User: The target is a YceI family protein from Weeksellaceae, and the binder is a minibinder.
Target: MTKKWIIDTAHSEIFFKVRHMVISTVTGTFNDFHAEAIVEGNSFETAEFNAAIEVNSISTKVEARDQHLKSEEFFYTEKFPQIFFESKEGIRNGELTGTIEIRGVKQPIHLNADISEIIVDNYGNKKVGIELSGVINRKTFGLNWNSLTEAGGVVVSDEVKVIANLQLTEEK
Starting binder: MKEKTKKEIREEMLEELREGEKELVEEMKADGASDEDIELIIEGFKRAKKYLMGERKVIVKWFRKFYQRKKAKREKKQ

Predicted complex (target, then binder):
């Protein structure tokens, strides 16, 4: 039986980490997102995933930095308001491989995936937890920050660690 | 009762997006939106359909907010 599974956003989080001056880490969150999976039986090994992130929901807890990240110099949310992800490969051998589109640029992405057993809650709803992690190179997507930070002596790494801790519920 | 296939589920998701697009574009036209803004929303839904972001209410809400932000910026420049 093939069923749609829908993200429970109240029990999910999507965030990223980037090194700042080698000595510290900046963490940001995306607070508005959606994801769905099409699952045959209870097997996520052939599951198809689709997700999107509303980029304007970004928070690094520094308002000026958040506004700069939304600007044309970075995410350019006036033209590219969402990040998109899709996968038709399923979760296999602790991996989820798919395609991510950021600022209009599509790239393959390979995520480590840790998936829980399916549980049934007190209301009879089937639920699963999926923890995803991976690394992207921000410059591949045209996410360039360096002209201002180089003048100030601040360096932000090209590699960005992405983490998604998701809970999905099977649609009845 | 008949089980749905993956293809049928995808088609239902696409139909939801088509209906959401129609609803929002009609709302924008009634609001006097420019052809440029309408085209941006249509292009956005084209991407949403491509990636099967199938929850109509979420996607329509995001694109409505996007349009309202653009409208507010234009009104401030006047």
């Amino acid at each position: 039986m093939t069923k749609k599974w829908i993200i429970d956003t109240a029990h999910s989080e999507i965030f990223f980490k980037v090194r700042h001056m080698v000595i510290s880490t900046v963490t940001g969150t995306f607070n508005d997102f959606h994801a769905e999976a099409i699952v045959e039986g209870n097997s996520f090994e052939t599951a198809e995933f689709n997700a999107a992130i509303e980029v304007n929901s970004i928070s690094t807890k520094v308002e000026a930095r958040d506004q700069h990240l939304k600007s044309e110099e970075f995410f350019y949310t006036e033209k590219f308001p969402q990040i998109f992800f899709e996968s038709k490969e399923g979760i296999r051998n602790g991996e989820l491989t798919g395609t991510i589109e950021i600022r209009g640029v599509k790239q393959p992405i390979h995520l480590n995936a840790d998936i829980s057993e399916i549980i049934v809650d007190n209301y009879g709803n089937k639920k699963v937890g999926i923890e995803l992690s991976g690394v992207i190179n921000r410059k591949t997507f045209g996410l360039n920050w360096n002209s201002l930070t180089e003048a100030g002596g601040v360096v932000v790494s090209d590699e960005v660690k992405v983490i998604a801790n998701l809970q999905l519920t099977e649609e009845k | 009762m008949k089980e749905k296939t993956k293809k049928e589920i995808r088609e239902e998701m696409l139909e939801e997006l088509r209906e959401g697009e129609k609803e929002l574009v009609e709302e924008m036209k009634a609001d006097g939106a420019s052809d440029e803004d309408i085209e941006l929303i249509i292009e956005g839904f084209k991407r949403a359909k491509k990636y099967l972001m199938g929850e109509r209410k979420v996607i329509v809400k995001w694109f409505r907010k996007f349009y309202q932000r653009k409208k507010a910026k234009r009104e401030k420049k006047q």
Every structure and every outcome discussed here is computed, from a model that judges predicted interfaces, and nothing is measured. Round one makes two mutations together, M13L and E55Q. What do the old residues do, and how does the pair fare?

Reply: Met13 sits on the binder's first helix and rests against the target's Lys4. Glu55, in the loop before the third helix, lies against the target's His34, and its backbone hydrogen-bonds to the target's Glu36, although its own negative charge sits near that glutamate. The pair ranks lower than the start, which remains the current lead. Leu13 still reaches Lys4, but Gln55 keeps only the His34 contact, and the neighboring Met53 loses its hold on the target's Phe84. The lost backbone bond may matter, though the two mutations can't be separated here.

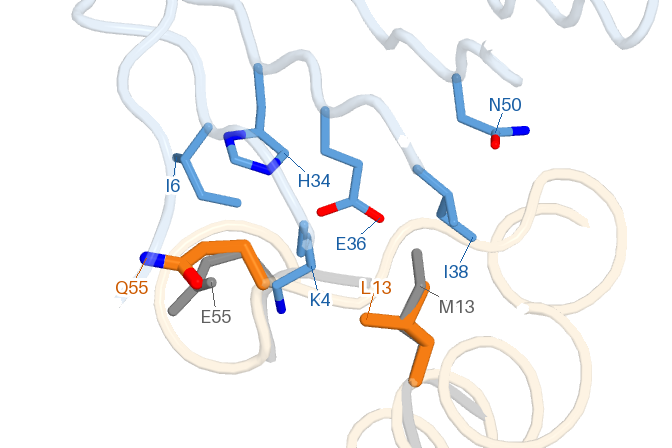
M13L and E55Q in close-up, with the old side chains gray, the new ones orange and target residues including Lys4, His34 and Glu36 blue. Each close-up shows one of several predicted models, with close polar atoms joined by dashes; only those that persist from model to model count as bonds in the text.

User: Next come W62H and F66K, both on the third helix. What is at stake there?

Reply: A good deal of contact. Trp62 hydrogen-bonds to the target's Asp32 and covers Asp32, Phe33, Ala52, Ile53, Glu54 and Gln82. Phe66, further along the helix, leans on the target's Glu78 and Pro81. The calculation strongly disfavors the double mutant, and the current lead stands. The model no longer settles on a clear way for the two chains to meet, so there are no new contacts to read. A likely reason is that two large aromatic surfaces give way to smaller or charged groups, but the shares of blame are unknown.

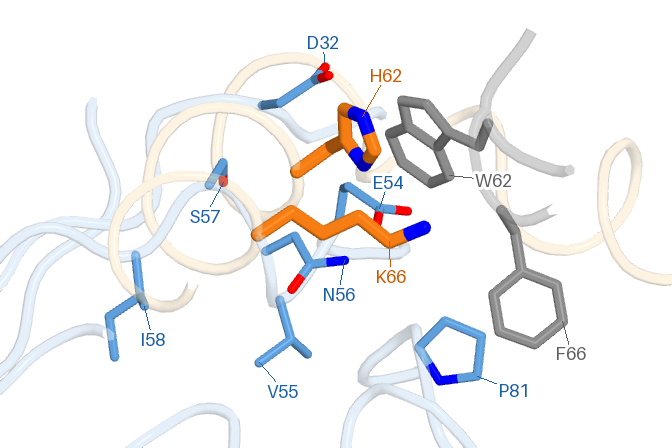
W62H and F66K laid onto the earlier design's pose, near the target's Asp32, Glu54 and Pro81.

User: Now a single mutation on the second helix, R47V. Arginine to valine swaps a long charged side chain for a short greasy one. What does Arg47 touch?

Reply: It lies along the target's Phe84, its one listed contact. The mutation brings a large predicted loss, so Arg47 stays. Here too the model finds no arrangement it trusts. Valine is shorter and uncharged, so it probably can't cover Phe84 as arginine does, although one lost contact seems a thin explanation for so big a drop.

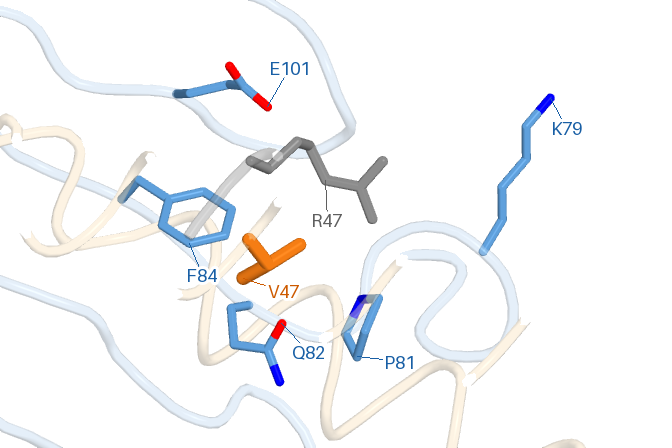
R47V laid onto the earlier design's pose, near the target's Phe84, Lys79 and Glu101.

User: Staying on that helix, the next round pairs K50A with Y51F. One removes a charge, the other a single hydroxyl.

Reply: Lys50 sits uncomfortably near the target's Lys106, positive beside positive. Tyr51 lies over the target's Phe84, Glu86, Glu101 and Lys106 and hydrogen-bonds to Glu101. Together the mutations are computed to be unfavorable, and neither is kept. Ala50 only grazes Glu86. Phe51 keeps broad contact, reaching Phe85 and Thr99 as well, and its backbone bonds to the target's Asn50, but the bond to Glu101 is gone. Losing that polar partner is a plausible cost, while easing the repulsion at position 50 doesn't rescue the pair.

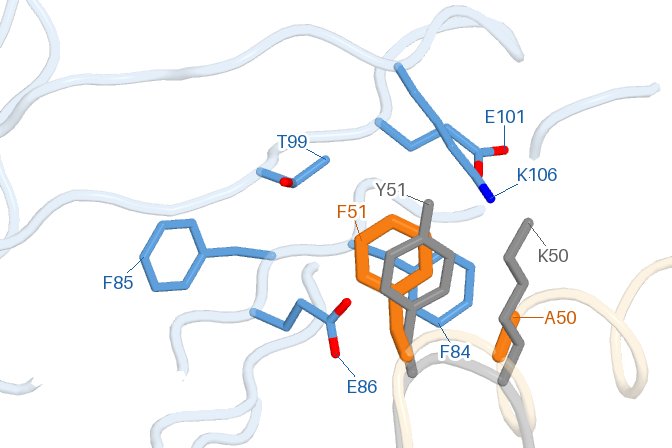
K50A and Y51F beside the target's Phe84, Glu86, Glu101 and Lys106.

User: What about G54V with R69E? One is in the loop before the third helix, the other on that helix.

Reply: Gly54 has only slight contact with the target's Glu36. Arg69 forms a salt bridge with the target's Glu54 and lies against Asn56. This pair ranks far lower, and the current lead is unchanged. Val54 makes only passing contact with His34 and Glu36, and Glu69 does little more than brush Asn56. Reversing the charge at 69 gives up the salt bridge and puts a negative group where the target is already negative, which probably hurts. The part played by valine can't be read from this round.

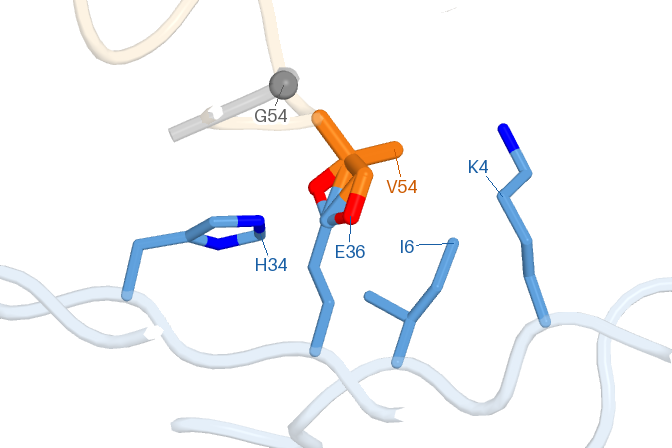
G54V in the binder's loop, near the target's Lys4, Ile6, His34 and Glu36.

User: Then M53I and R69M, which again removes the charge at 69 but doesn't reverse it.

Reply: Met53, in the same loop, touches the target's Ala52 and Phe84, and Arg69 still has its salt bridge with Glu54. This time the predicted ranking hardly moves, and the current lead keeps its place. Ile53 spreads over Asn50, Ala51, Ala52 and Phe84, while Met69 loses the salt bridge and only skims Asn56. One greasy side chain replacing another at 53 seems to suit this surface, and its wider contact may offset the missing salt bridge, but only the sum is known.

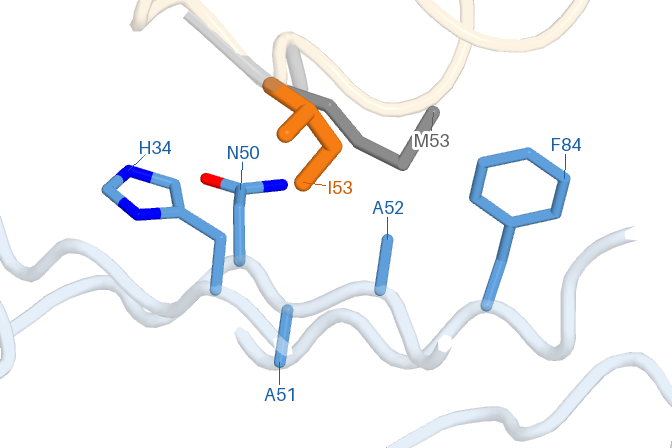
M53I beside the target's Asn50, Ala51, Ala52 and Phe84.

User: Next is F63R, alone, on the third helix. Could an arginine do well next to a polar residue?

Reply: Phe63 sits against the target's Gln82, so the idea isn't absurd. The calculation disfavors it heavily, however, and Phe63 remains. The model can't place the mutant's interface with any assurance. Perhaps a charged side chain is costly to bury where a phenylalanine sat, but with no dependable pose that is a guess.

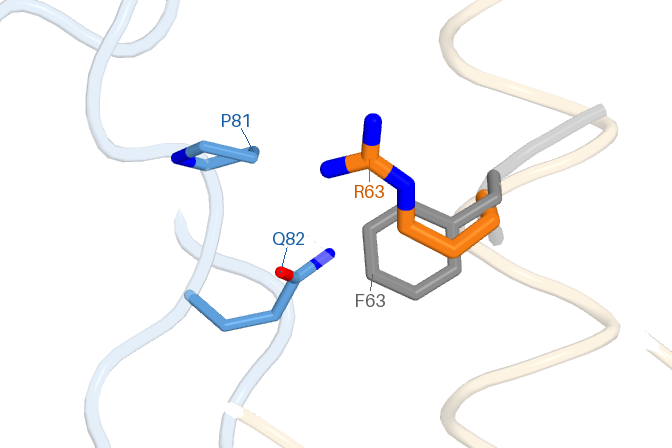
F63R laid onto the earlier design's pose, near the target's Pro81 and Gln82.

User: Back to the first helix with M13W. Methionine touches only the target's Lys4, so does a bigger side chain gain ground?

Reply: In contacts, yes; in rank, no. M13W is a large predicted loss, and Met13 stays. Trp13 covers Lys4, Glu36 and Ile38, and nearby the binder's Arg10 bonds to Asn50 while Glu55 forms a salt bridge with Lys4. The only listed loss is Ile9's contact with Lys3. The contacts therefore don't explain the result. One possibility is that a bulky aromatic is a poor match for a spot lined by charged residues.

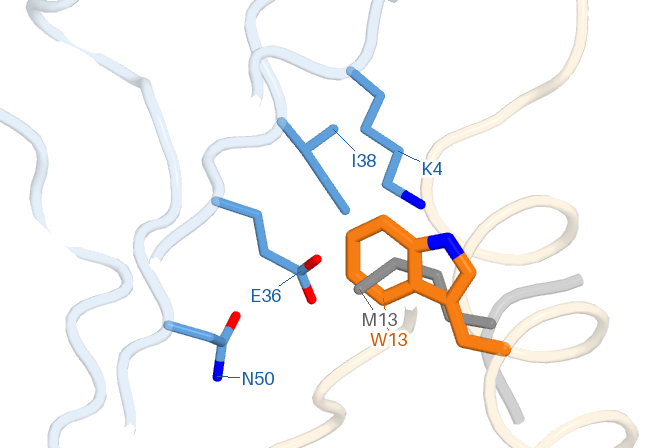
M13W beside the target's Lys4, Glu36, Ile38 and Asn50.

User: Position 54 comes up again, this time by itself, as G54Y.

Reply: Gly54 still has only its faint contact with the target's Glu36. Tyrosine there ranks far below the current lead, which is retained. For all its size, Tyr54 gains no more than the same faint contact, and next door Glu55 loses its backbone bond to Glu36 while picking up a salt bridge with Lys4. The likely reading is that a large side chain disturbs a loop that needs to sit close to the target.

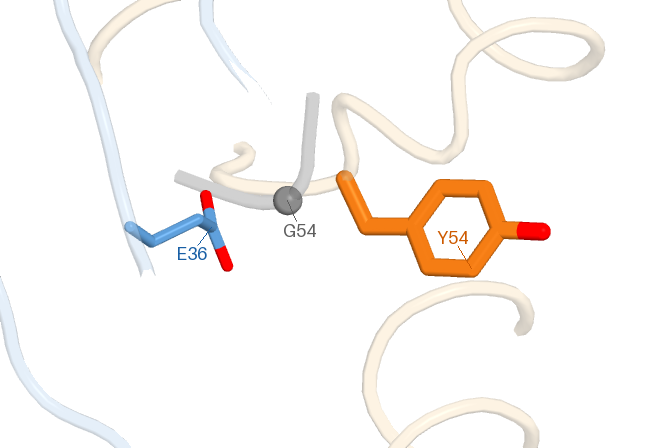
G54Y in the binder's loop, near the target's Glu36.

User: Now K6R and M13K, both on the first helix. Lysine to arginine keeps the charge, and methionine to lysine adds one.

Reply: Lys6 touches the target's Ile38, Glu40 and Glu48, with a salt bridge to Glu48 and a hydrogen bond to the backbone of Thr46. Met13 has just its contact with Lys4. The pair is favored by the calculation, so both mutations are kept and the current lead now carries Arg6 and Lys13. Arg6 forms salt bridges with both Glu40 and Glu48, and bonds to the side chain of Thr46 as well as its backbone. Lys13 gains a salt bridge with Glu36 and a hydrogen bond to Asn50. Positive charge facing a row of target glutamates is the natural explanation, though this round doesn't show which mutation contributes more.

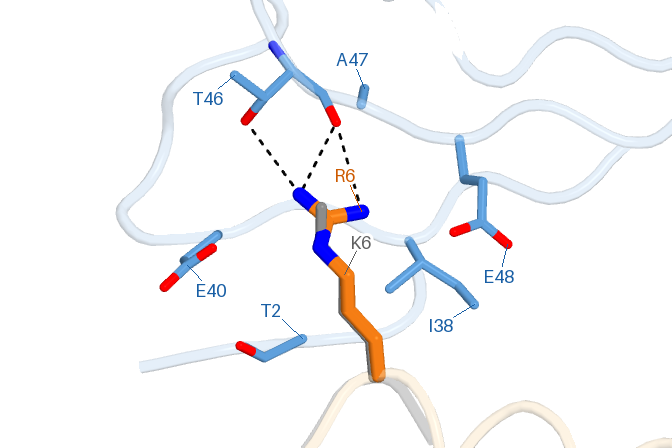
K6R beside the target's Ile38, Glu40, Thr46 and Glu48.

User: From that new lead, R6K undoes one of those changes, and W62F comes with it.

Reply: Arg6 has the salt bridges and Thr46 bonds just described. Trp62 still has its hydrogen bond to Asp32 and its wide spread across the target. The combination ranks lower, so Arg6 and Trp62 both stay. Lys6 keeps a salt bridge with Glu48 but not the one with Glu40. Phe62 still covers Asp32, Phe33, Ala52 and Glu54, yet loses Ile53, Gln82 and the bond to Asp32. Phenylalanine is smaller and has no polar group to offer, which may count, but the reversal at position 6 could be responsible too.

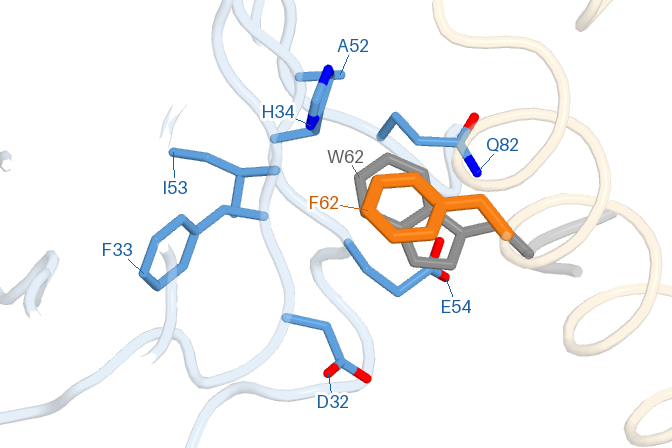
W62F beside the target's Asp32, Phe33, Ala52, Glu54 and Gln82.

User: What happens with E3W and F63Y? The second only adds a hydroxyl.

Reply: Glu3, near the start of the binder, rests on the target's Met1, and Phe63 on Gln82. The outcome is a large predicted loss, and the current lead holds. No believable interface emerges from the model, so there is nothing to compare contact by contact. Tyrosine's added polarity may not suit position 63, but the tryptophan at 3 could equally be the problem.

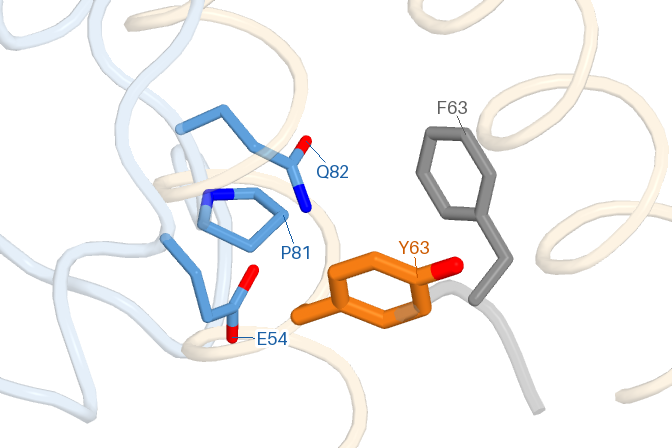
F63Y laid onto the earlier design's pose, near the target's Glu54, Pro81 and Gln82.

User: A small one next: V58I, at the start of the third helix.

Reply: Val58 has marginal contact with the target's His34. The extra carbon leaves the ranking about level, and valine is retained. Ile58 does sit more firmly against His34, while elsewhere the binder's Lys70 drops a salt bridge with the target's Glu78. Those two changes may roughly cancel.

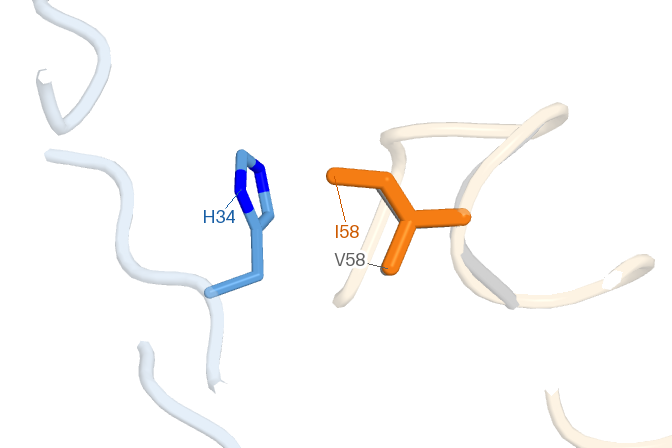
V58I beside the target's His34.

User: Then R10H with W62H. Histidine has been at 62 before, but with a different partner.

Reply: Arg10, on the first helix, has a salt bridge with the target's Glu48, and Trp62 its broad contact and bond to Asp32. The pair is strongly disfavored, and neither histidine is adopted. His10 keeps a hydrogen bond to Glu48 in place of the salt bridge. His62 is left with Glu54 alone, through contact and a hydrogen bond. The loss of so much aromatic surface at 62 is a reasonable suspect, as histidine there fares badly in both pairings, but it has never been tried alone.

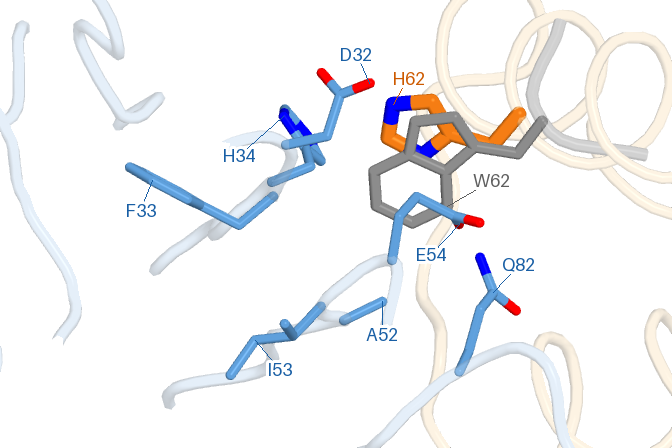
W62H beside the target's Asp32, Phe33, Ile53, Glu54 and Gln82.

User: And F66Y? Lysine at that position came with W62H, so this is the first look at 66 alone.

Reply: Phe66 rests on the target's Glu78 and Pro81. Tyrosine makes next to no difference to the predicted ranking, and the current lead keeps its phenylalanine. Tyr66 stays against Pro81 and adds a hydrogen bond to the backbone of Glu78. It remains a large aromatic, which probably explains why it is tolerated, and the new bond brings no visible benefit.

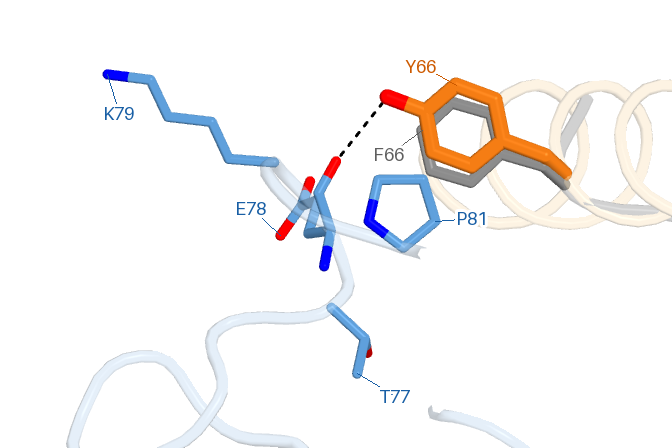
F66Y beside the target's Thr77, Glu78, Lys79 and Pro81.

User: Now K13Y, which replaces the lysine brought in earlier.

Reply: Lys13 has its salt bridge with the target's Glu36 and its hydrogen bond to Asn50. Replacing it is computed to be very unfavorable, so the lysine stays. Tyr13 touches only Lys4, and both polar links are gone. Tyrosine carries no positive charge to answer Glu36, which fits the result, and like tryptophan before it, it is a bulky aromatic in a charged setting.

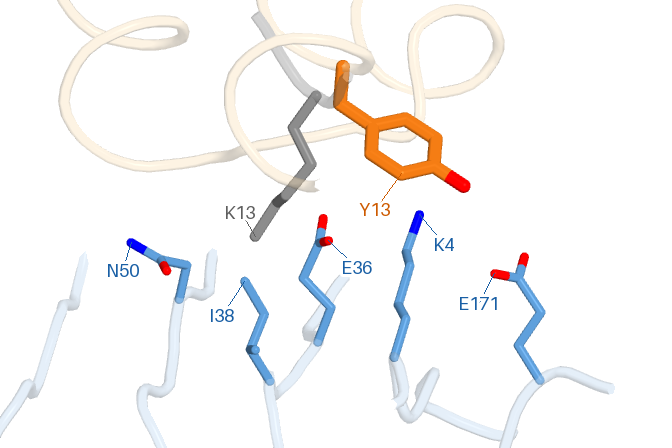
K13Y beside the target's Lys4, Glu36, Ile38 and Asn50.

User: L52G is next, in the loop after the second helix. Doesn't that throw away a greasy side chain?

Reply: It does, but Leu52 has only light contact with the target's Glu36 and Asn50. The mutation ranks higher, and the current lead now has Gly52 alongside Arg6 and Lys13. Gly52 touches the same two residues just as lightly. The change shows up two residues on, where Gly54's backbone now hydrogen-bonds to Glu36, while Lys70 loses its salt bridge with Glu78. Glycine has no side chain and is flexible, so it may let the loop settle closer to the target.

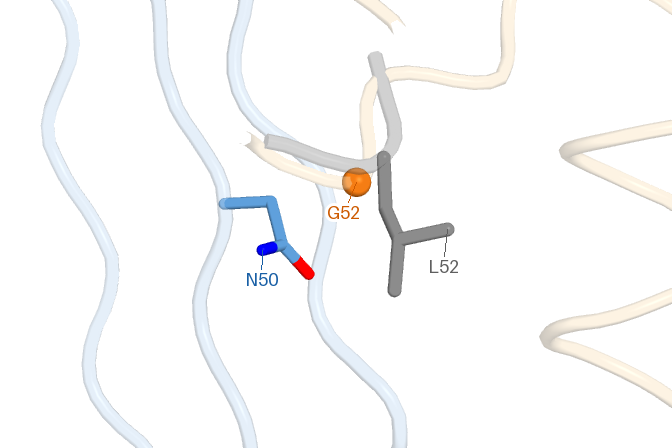
L52G in the binder's loop, near the target's Asn50.

User: With Gly52 in place, E55A removes the negative charge that sits near the target's Glu36. Is that a relief?

Reply: Glu55 also touches His34, and its backbone bonds to Glu36, so there is something to lose. E55A falls far below the current lead, and Glu55 stays. Ala55 has no lasting contact with the target. The adjacent Arg56 takes up a salt bridge with Glu36, but Arg6 loses its salt bridge with Glu40 and Glu3 its contact with Met1. Alanine's small size may leave the loop poorly anchored, and easing the repulsion evidently doesn't make up for it.

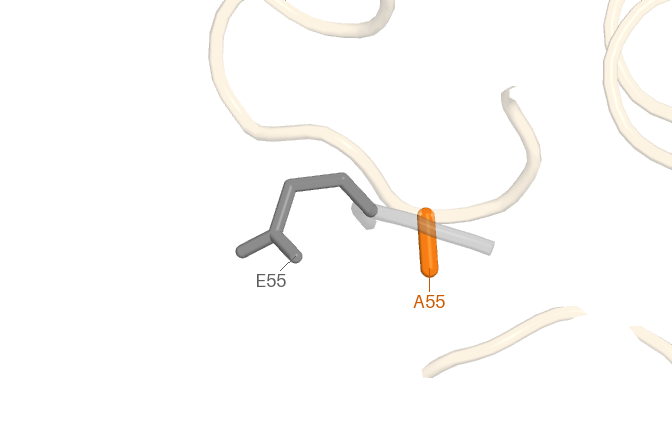
E55A with the old binder laid onto the new pose, where no target residue is close enough to be drawn.

User: Which design comes out best overall, then?

Reply: The one carrying K6R, M13K and L52G, which is computed to rank far above the start.
Best design: MKEKTRKEIREEKLEELREGEKELVEEMKADGASDEDIELIIEGFKRAKKYGMGERKVIVKWFRKFYQRKKAKREKKQ

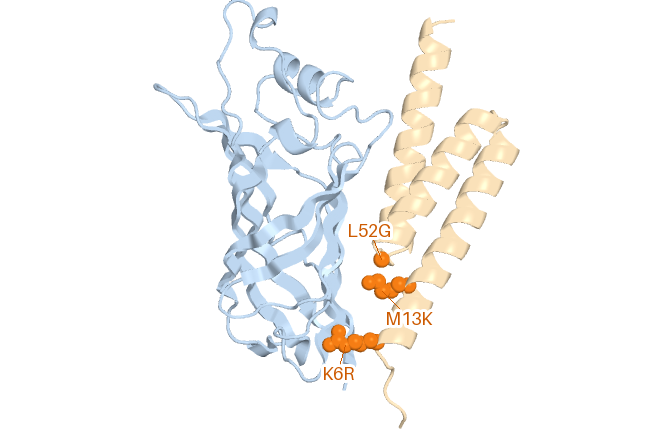
The whole complex, with the target pale blue, the binder pale orange and the side chains that differ from the start shown as orange spheres.

User: What does this target want from a binder?

Reply: The predictions favor three things. The first is positive charge along the first helix, where Arg6, Arg10 and Lys13 face the target's Glu48, Glu40 and Glu36. Position 13 is the best tested: lysine came in with a gain shared with K6R, while tryptophan and tyrosine each fail badly alone. Arginine at 6 looks better than lysine, but it was never judged by itself.

The second is a set of large side chains on the other two helices. Trp62 spans the most target surface, and both histidine and phenylalanine there came with losses, always beside another mutation. Phe63 should not become arginine, and tyrosine there remains unresolved. Position 66 accepts phenylalanine or tyrosine. On the second helix, Arg47 over Phe84 appears important, and Tyr51 with its bond to Glu101 is worth keeping, though its test included K50A.

The third is a compact loop. Glycine is favored at 52, and at 54 a tyrosine is heavily penalized. Glu55 is best left alone, despite its charge near Glu36. Positions 53 and 58 seem more forgiving of greasy swaps, and the salt bridge from Arg69 may be expendable, since R69M with M53I costs little, but a negative charge at 69 is a poor bet.

So avoid bulky aromatics at 13, large side chains at 54 and charge at 63, and don't count contacts alone: M13W gains several and still ranks far lower. Whether any of these designs really binds is unknown.